Side-chain replacements in a minibinder against a DUF3253 protein

The surface this binder covers is a largely helical patch, bordered by loops, on a DUF3253 domain-containing protein from Alphaproteobacteria. It mixes acidic and basic side chains with a few hydrophobic ones. The binder is a helical miniprotein of 63 residues.

Target sequence: MSMSQAVEDAIFDLLDKAAPGKSVSPEDVAKAVDPAGWRRELGKVRAVAVGLARAGRIVILRHNKPADPDTFKGVWRMRLPTEAEKEHRA

Starting binder sequence: SNFAKKFSIKQLEILIEIILIIIQILKEYGRKINPELAREIIPILREINRTFKLELARQKRAQ

Backbone model:
Amino acid sequence: MSMSQAVEDAIFDLLDKAAPGKSVSPEDVAKAVDPAGWRRELGKVRAVAVGLARAGRIVILRHNKPADPDTFKGVWRMRLPTEAEKEHRA
Amino acid sequence: SNFAKKFSIKQLEILIEIILIIIQILKEYGRKINPELAREIIPILREINRTFKLELARQKRAQ
């Protein structure tokens, strides 16, 4: 199993555990992938999350608002898209 | 449509568990056999399970 696949699995496993509409942090995803070395995983988490957001499968958040996956900087979180967001992208 | 409303709390708990097991099997074995099909099916199963979890939470609040 590739590390990219392990990160994607962790993202959706955590999002599926979270209460509906709640976001998860990249740190929690990284810790789910590698608890001891999670800081090394943060870059991979960001890269995988950007790919998922470009595909419309998650929403990247800055200050609790949707952010552009191609330009966002700083502290971020991710959540599942709402039904309205899914319909808009389709 | 919310087909999940037809199930009881106990049935929803069982269905959620069954779907989680199927997802794990697809992650461990299905990707080895047919990675493209597994890639397509796992998100569908996650979406079905999200629907079941939302309805389970709704029913538990109504108790």

All structures and outcomes here are computed, and none is confirmed by experiment. Each round is compared with the parent sequence, meaning the best design up to that point.

Q: With R to K at position 31, would the binder hold the target more firmly?

A: No, it is predicted to hold far less firmly. In the parent sequence, R31 on binder helix 1 rests against target Q5 and forms a salt bridge with target D9. The lysine variant has no reliable placement on the target. Since the charge is unchanged, arginine's longer reach or broad guanidinium group probably matters.

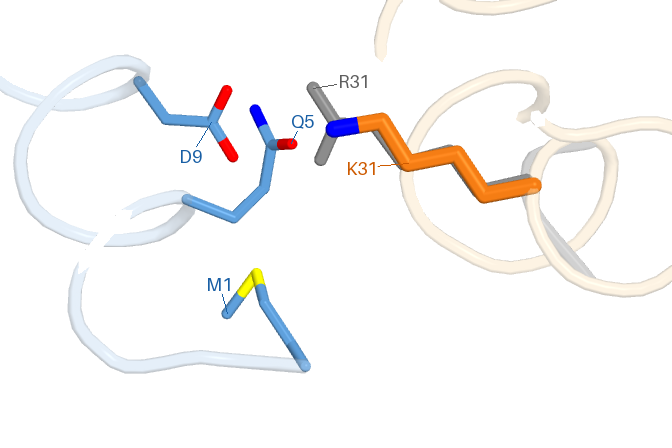
R to K at position 31, overlaid on the parent's pose, with the old side chain gray, the new one orange and target M1, Q5 and D9 blue. Here and below, any dashes link polar atoms that lie close in one sampled model; only those that persist from model to model count as bonds in the text.

Q: Is R to N at position 39 neutral as far as binding goes?

A: No, it is predicted to be beneficial, and N39 enters the parent sequence. R39, on binder helix 2, has no consistent contact with the target, whereas asparagine just brushes target Q5. A small polar group may fit better here, though so light a contact hardly explains the gain.

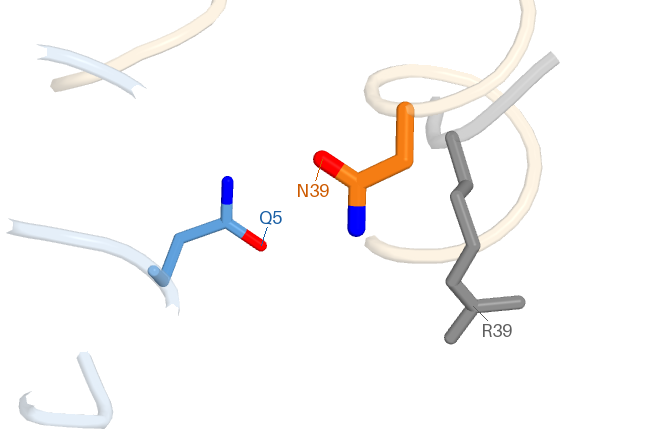
R to N at position 39, with target Q5.

Q: Does R to Y at position 46 give stronger binding than the parent sequence?

A: No, predicted binding weakens greatly. R46, on binder helix 2, lies against target F12 and forms salt bridges with target D13 and D16. Tyrosine still meets F12 and D16 but has no charge to offer, and binder K27 also loses its bridge to D13. New links from binder R50 to the target's L15 backbone and from binder K53 to target D16 apparently cannot compensate.

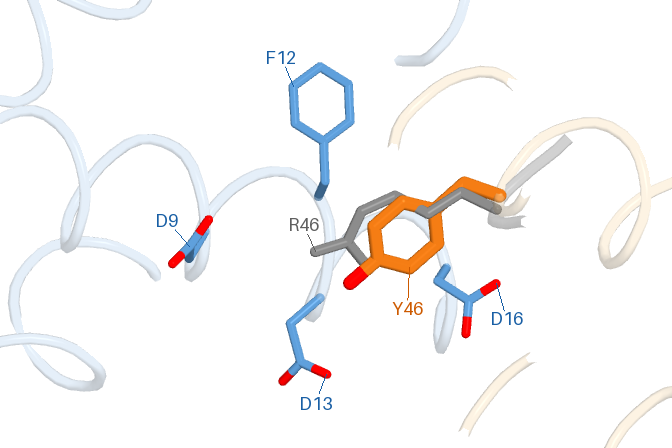
R to Y at position 46, with target D9, F12, D13 and D16.

Q: Is binding preserved, improved or reduced after P to Y at position 43 and R to S at position 46?

A: Sharply reduced, in the prediction. Binder P43, on helix 2, only grazes target R57, while binder R46 engages target F12, D13 and D16. The variant's new contacts cannot be modelled dependably. Serine's lack of length and charge is a plausible cause, but the replacements are not tested separately.

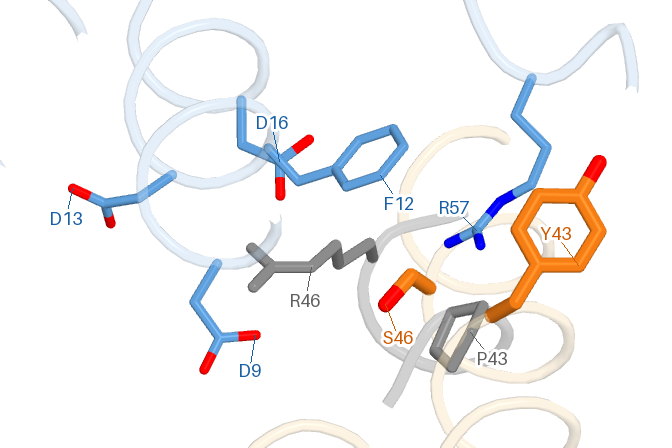
P to Y at position 43 and R to S at position 46, with target D9, F12, D13, D16 and R57.

Q: Does R to V at position 46, together with K to H at position 53, help or harm binding?

A: It harms predicted binding severely. In the parent sequence, K53 on helix 2 donates a hydrogen bond to the backbone of target D16, whose side chain pairs with binder R46. No trustworthy arrangement emerges for the variant. Valine cannot form salt bridges and histidine is shorter than lysine, so either may contribute.

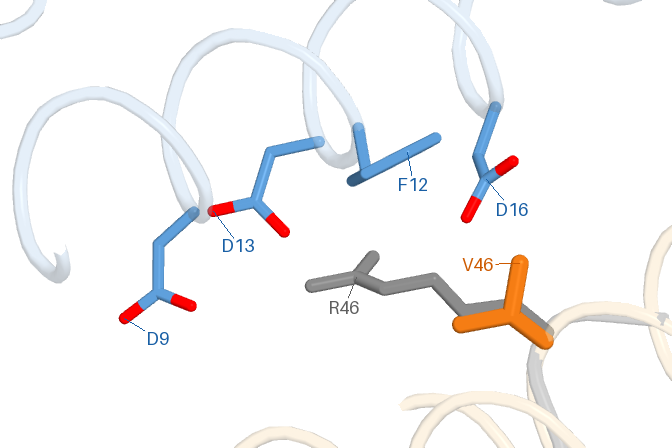
R to V at position 46, overlaid on the parent's pose, with target D9, F12, D13 and D16.

Q: Would R to D at position 46 give the binder a firmer hold?

A: No, the expected hold is much weaker. The replacement puts a negative charge where arginine pairs with target D13 and D16. Repulsion is a reasonable inference, although the variant's position on the target is too uncertain to show it.

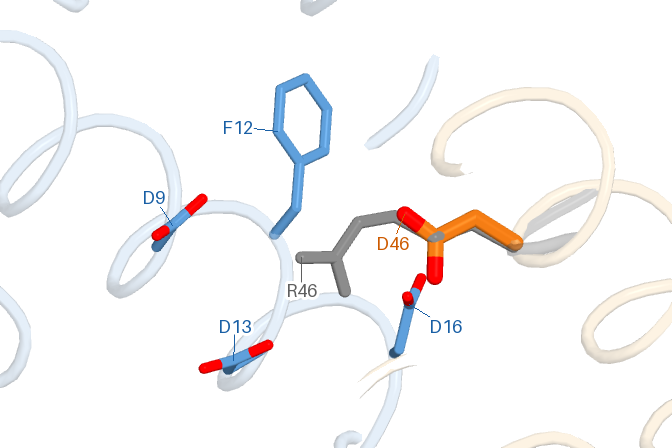
R to D at position 46, overlaid on the parent's pose, with target D9, F12, D13 and D16.

Q: Is R to N at position 46, combined with L to M at position 54, a neutral change?

A: No, it is predicted to be highly detrimental. Binder L54, on helix 2, sits against P20 in a target loop, and the variant yields no dependable complex for comparison. Methionine remains hydrophobic while asparagine gives up the charge of binder R46, which casts suspicion on position 46 without clearing position 54.

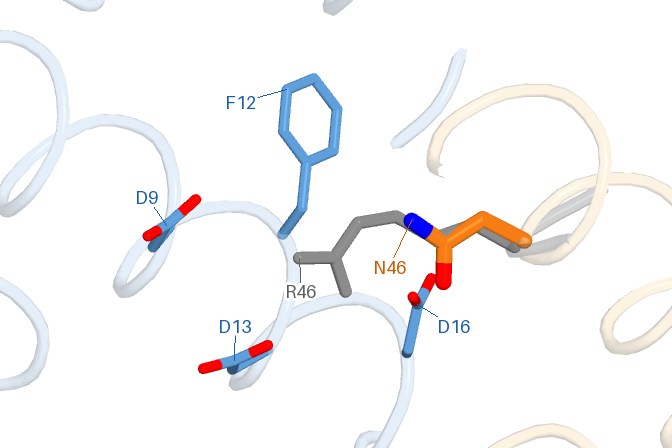
R to N at position 46, overlaid on the parent's pose, with target D9, F12, D13 and D16.

Q: Does R to A at position 50 bring about stronger binding?

A: No, modelled binding weakens. R50, on binder helix 2, leans on target L80 but sits near the like charge of target K86. Alanine removes that repulsion yet scarcely reaches L80, and a new contact between binder L20 and target D16 does not make up the difference. Bulk against L80 seems useful.

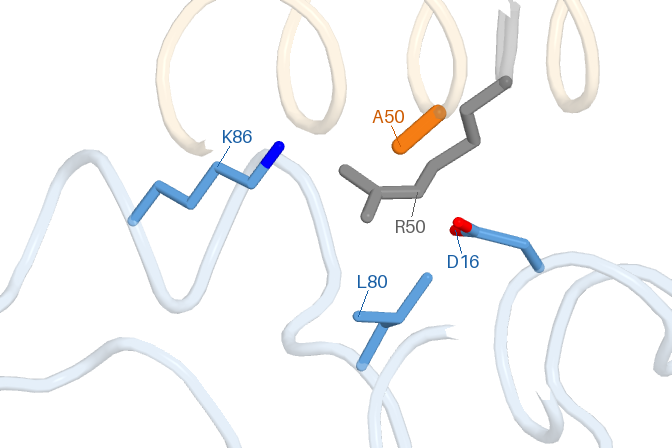
R to A at position 50, with target D16, L80 and K86.

Q: Following K to N at position 27, is binding preserved, improved or reduced?

A: Greatly reduced, as computed. K27, on binder helix 1, lies along target D9 and forms a salt bridge with target D13. The variant cannot be placed with confidence. Asparagine, short and neutral, is probably a poor partner for this acidic stretch.

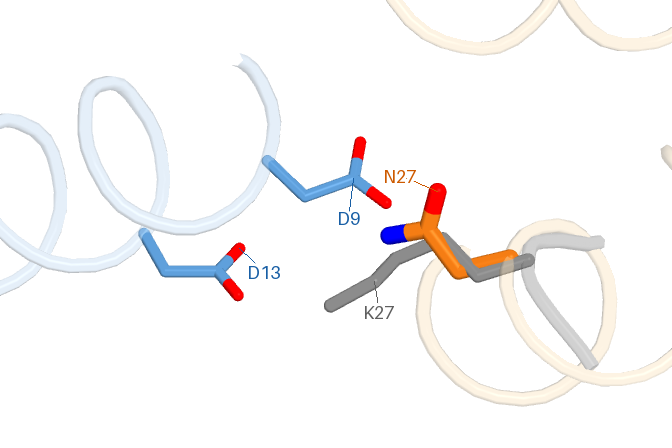
K to N at position 27, overlaid on the parent's pose, with target D9 and D13.

Q: Put plainly, does K to G at position 53 help or harm?

A: It harms predicted binding. The hydrogen bond from binder K53 to the backbone of target D16 disappears, leaving glycine in faint contact with target P20. That loss may explain the result, and glycine's flexibility may also loosen the helix.

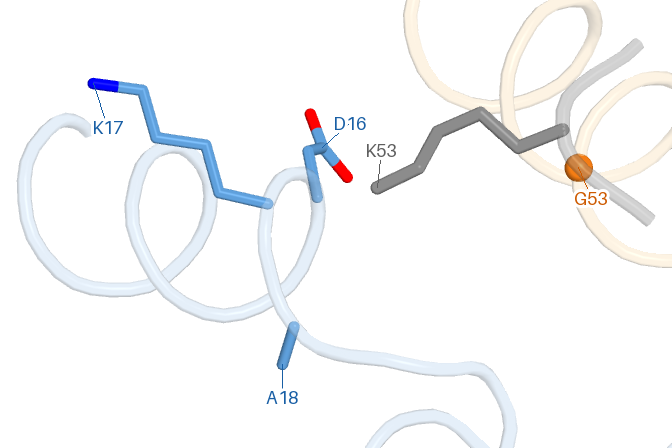
K to G at position 53, with target D16, K17 and A18.

Q: With P to E at position 43 and R to Y at position 46, would the binder hold on more firmly?

A: No, it is predicted to hold less firmly. Binder E43 turns proline's marginal contact with target R57 into a salt bridge. As in round 3, binder Y46 meets target F12 and D16 without arginine's bridges, binder K27 loses its bridge to target D13, and binder K53 gains one to D16. The setback is smaller than with Y46 alone, suggesting that E43 partly compensates.

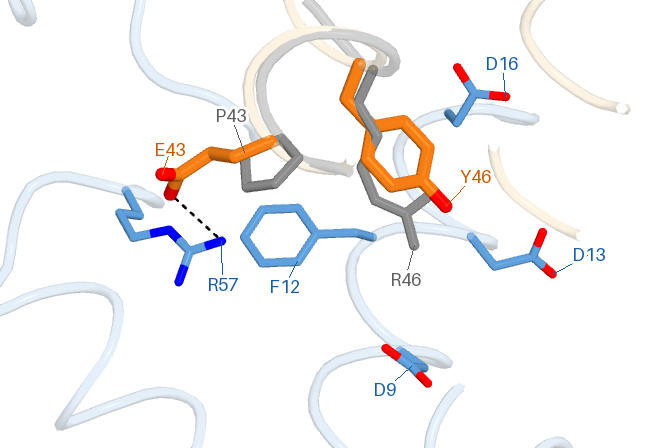
P to E at position 43 and R to Y at position 46, with target D9, F12, D13, D16 and R57.

Q: Is E to Q at position 47 neutral for binding?

A: Yes, about neutral in the prediction, and the parent sequence keeps E47. This helix 2 glutamate pairs with target K86 but lies near the negative charge of target E83. Glutamine only skims K86, and binder R50 no longer crowds that lysine. The lost attraction and the relieved repulsion may roughly cancel.

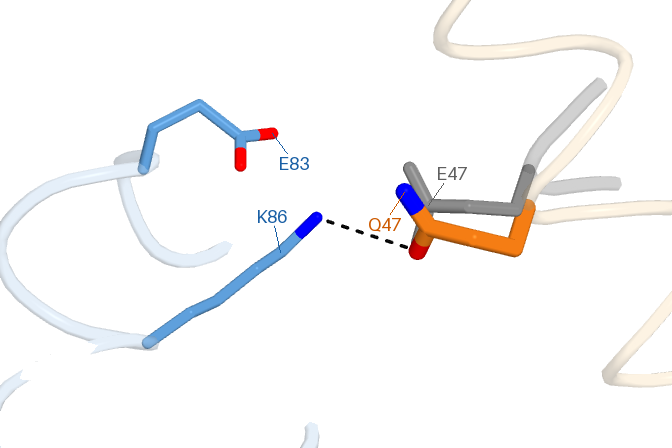
E to Q at position 47, with target E83 and K86.

Q: Do R to Y at position 31 and R to N at position 50 together strengthen binding?

A: No, computed binding weakens drastically. Tyrosine cannot reproduce the salt bridge from binder R31 to target D9, and asparagine offers target L80 less surface than binder R50 does. With no credible bound arrangement, and neither replacement tried alone, the loss cannot be apportioned.

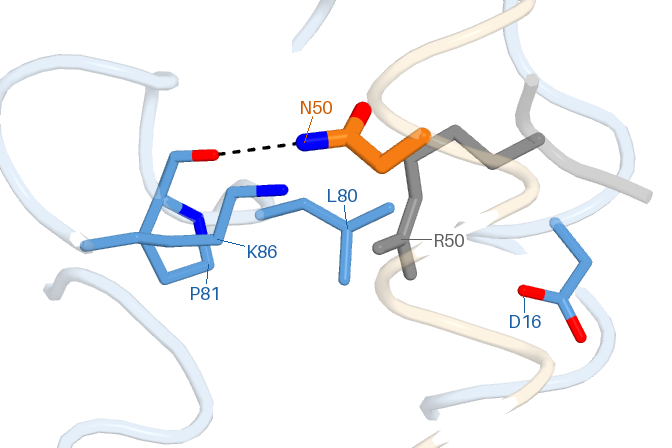
R to N at position 50, with target D16, L80, P81 and K86.

Q: Does R to Q at position 31 leave binding preserved, improved or reduced?

A: Predicted binding is much reduced. Glutamine could in principle hydrogen bond with target Q5 or D9, but it cannot pair charges with D9 as arginine does. The variant's placement is unresolved, and polarity alone appears insufficient.

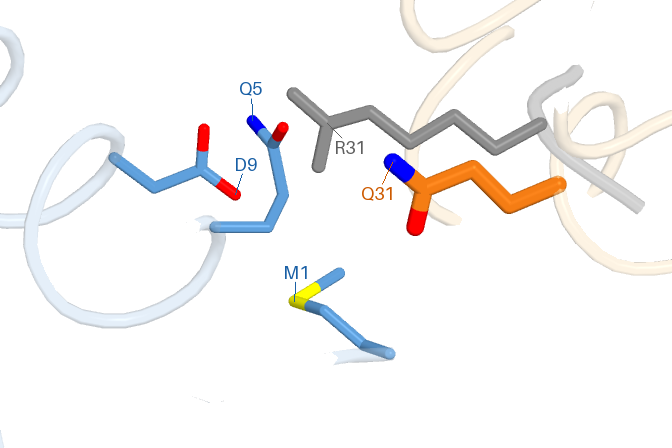
R to Q at position 31, with target M1, Q5 and D9.

Q: Does I to R at position 16, along with R to Y at position 50, help or harm?

A: It helps predicted binding, and both replacements enter the parent sequence. On binder helix 1, I16 has no lasting target contact, whereas R16 forms a salt bridge with target D16. Binder Y50 keeps the contact with target L80, lies against target K86 without arginine's repulsion, and hydrogen bonds to the backbone of target P81. Meanwhile binder R46 shifts its bridges from target D13 and D16 to E8 and D9, nearing the like charge of target R57, against which binder P43 now settles. Both replacements make chemical sense, but neither can be credited alone.

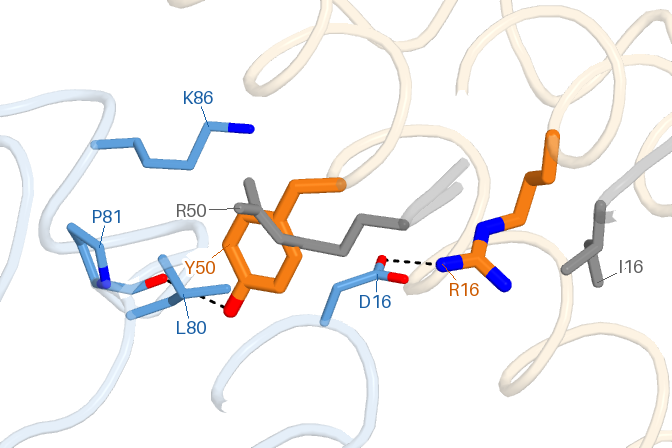
I to R at position 16 and R to Y at position 50, with target D16, L80, P81 and K86.

Q: Would the binder grip more firmly with R to I at position 31?

A: No, the predicted grip is far weaker. In the parent sequence, R31 rests on and hydrogen bonds to target Q5 while pairing with target D9. The variant has no well-defined place on the target, presumably because a short, branched hydrocarbon can replace neither polar interaction.

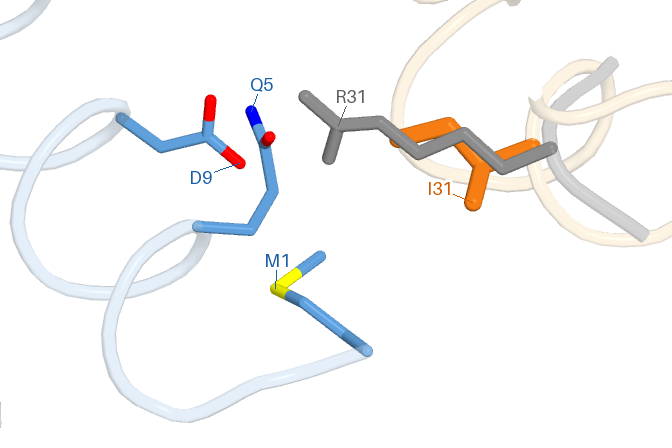
R to I at position 31, with target M1, Q5 and D9.

Q: Is R to K at position 46 a neutral change?

A: No, it is computed to be very detrimental. Binder R46 now bridges target E8 and D9 while covering target F12, and the lysine variant gives no reliable complex. Arginine's flat guanidinium group may span the acids and lie against the ring in a way that lysine's compact amine cannot.

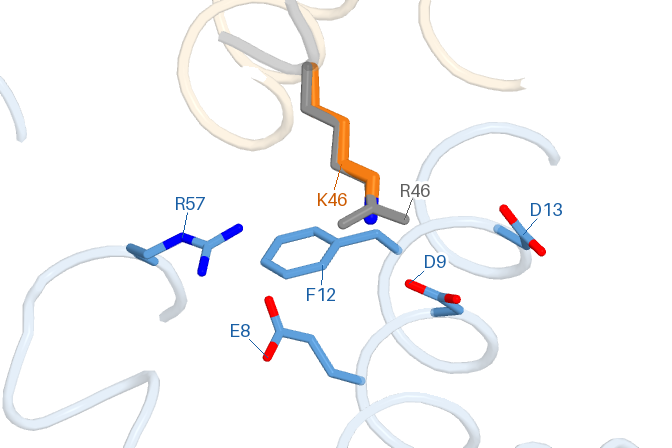
R to K at position 46, with target E8, D9, F12, D13 and R57.

Q: Does P to R at position 43 produce stronger binding than the parent sequence?

A: Yes, stronger binding is predicted, and R43 is carried forward. Both side chains lie against target R57, and binder E47 loses a salt bridge with target R89, so the contacts do not explain the gain. Removing a proline may benefit helix 2.

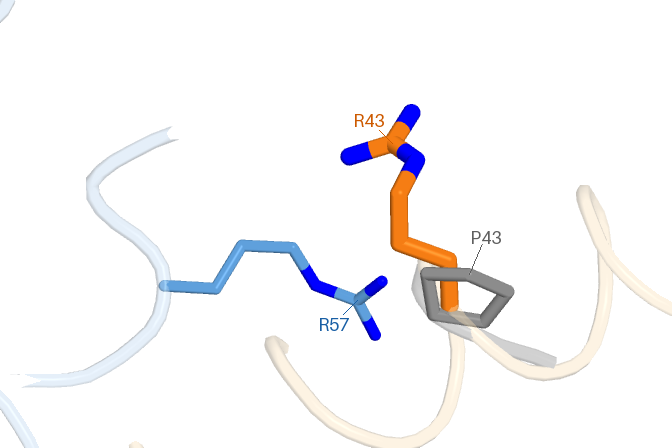
P to R at position 43, with target R57.

Q: Is binding preserved, improved or reduced after R to T at position 43?

A: Roughly preserved, in the prediction, and the parent sequence keeps R43. Threonine rests against target R57 as arginine does, suggesting that neither length nor positive charge is needed here.

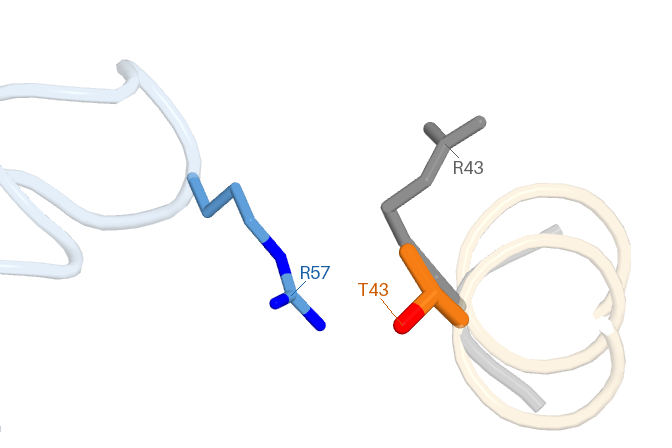
R to T at position 43, with target R57.

The best design overall comes from round 18 and is predicted to bind far better than the start. It carries I to R at position 16, R to N at position 39, P to R at position 43 and R to Y at position 50.

Final binder sequence: SNFAKKFSIKQLEILREIILIIIQILKEYGRKINPELANEIIRILREINYTFKLELARQKRAQ

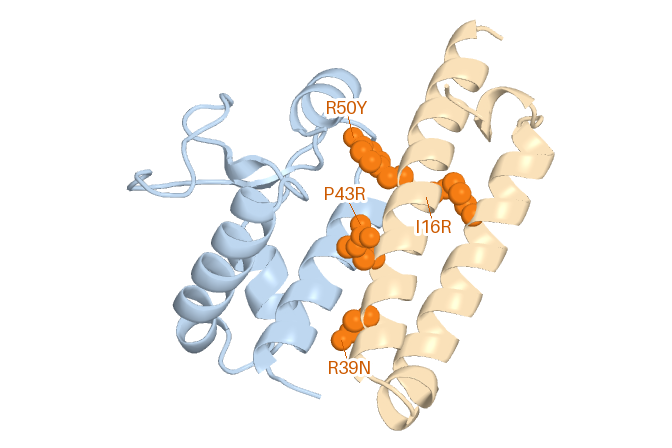
The whole final complex, with the target pale blue, the binder pale orange and the side chains that differ from the start as orange spheres.

The predictions favor long, positive side chains facing the target's acidic helix. Binder R31 meets target Q5 and D9, and binder R46 meets target E8, D9 and F12. Every variant lacking either arginine fares worse, even with lysine in its place. Lysine is much preferred to asparagine at binder position 27, beside target D9, and binder R16 supplies a partner for target D16.

Toward the target's loops, the predictions favor bulk at binder position 50 against target L80. Tyrosine there also reaches the target's P81 backbone, though its benefit is seen only alongside binder R16. They also favor lysine over glycine at binder position 53, which in the final complex hydrogen bonds to the backbone of target L15, D16 and A18.

Elsewhere on the binder, asparagine suits position 39, where it ends up hydrogen bonded to target Q5. Position 43 accepts arginine or threonine in place of proline, and position 47 tolerates glutamate or glutamine. What the predictions argue against is replacing binder R31 or R46, swapping binder K27 for a short neutral residue, and stripping down the side chains at binder positions 50 and 53.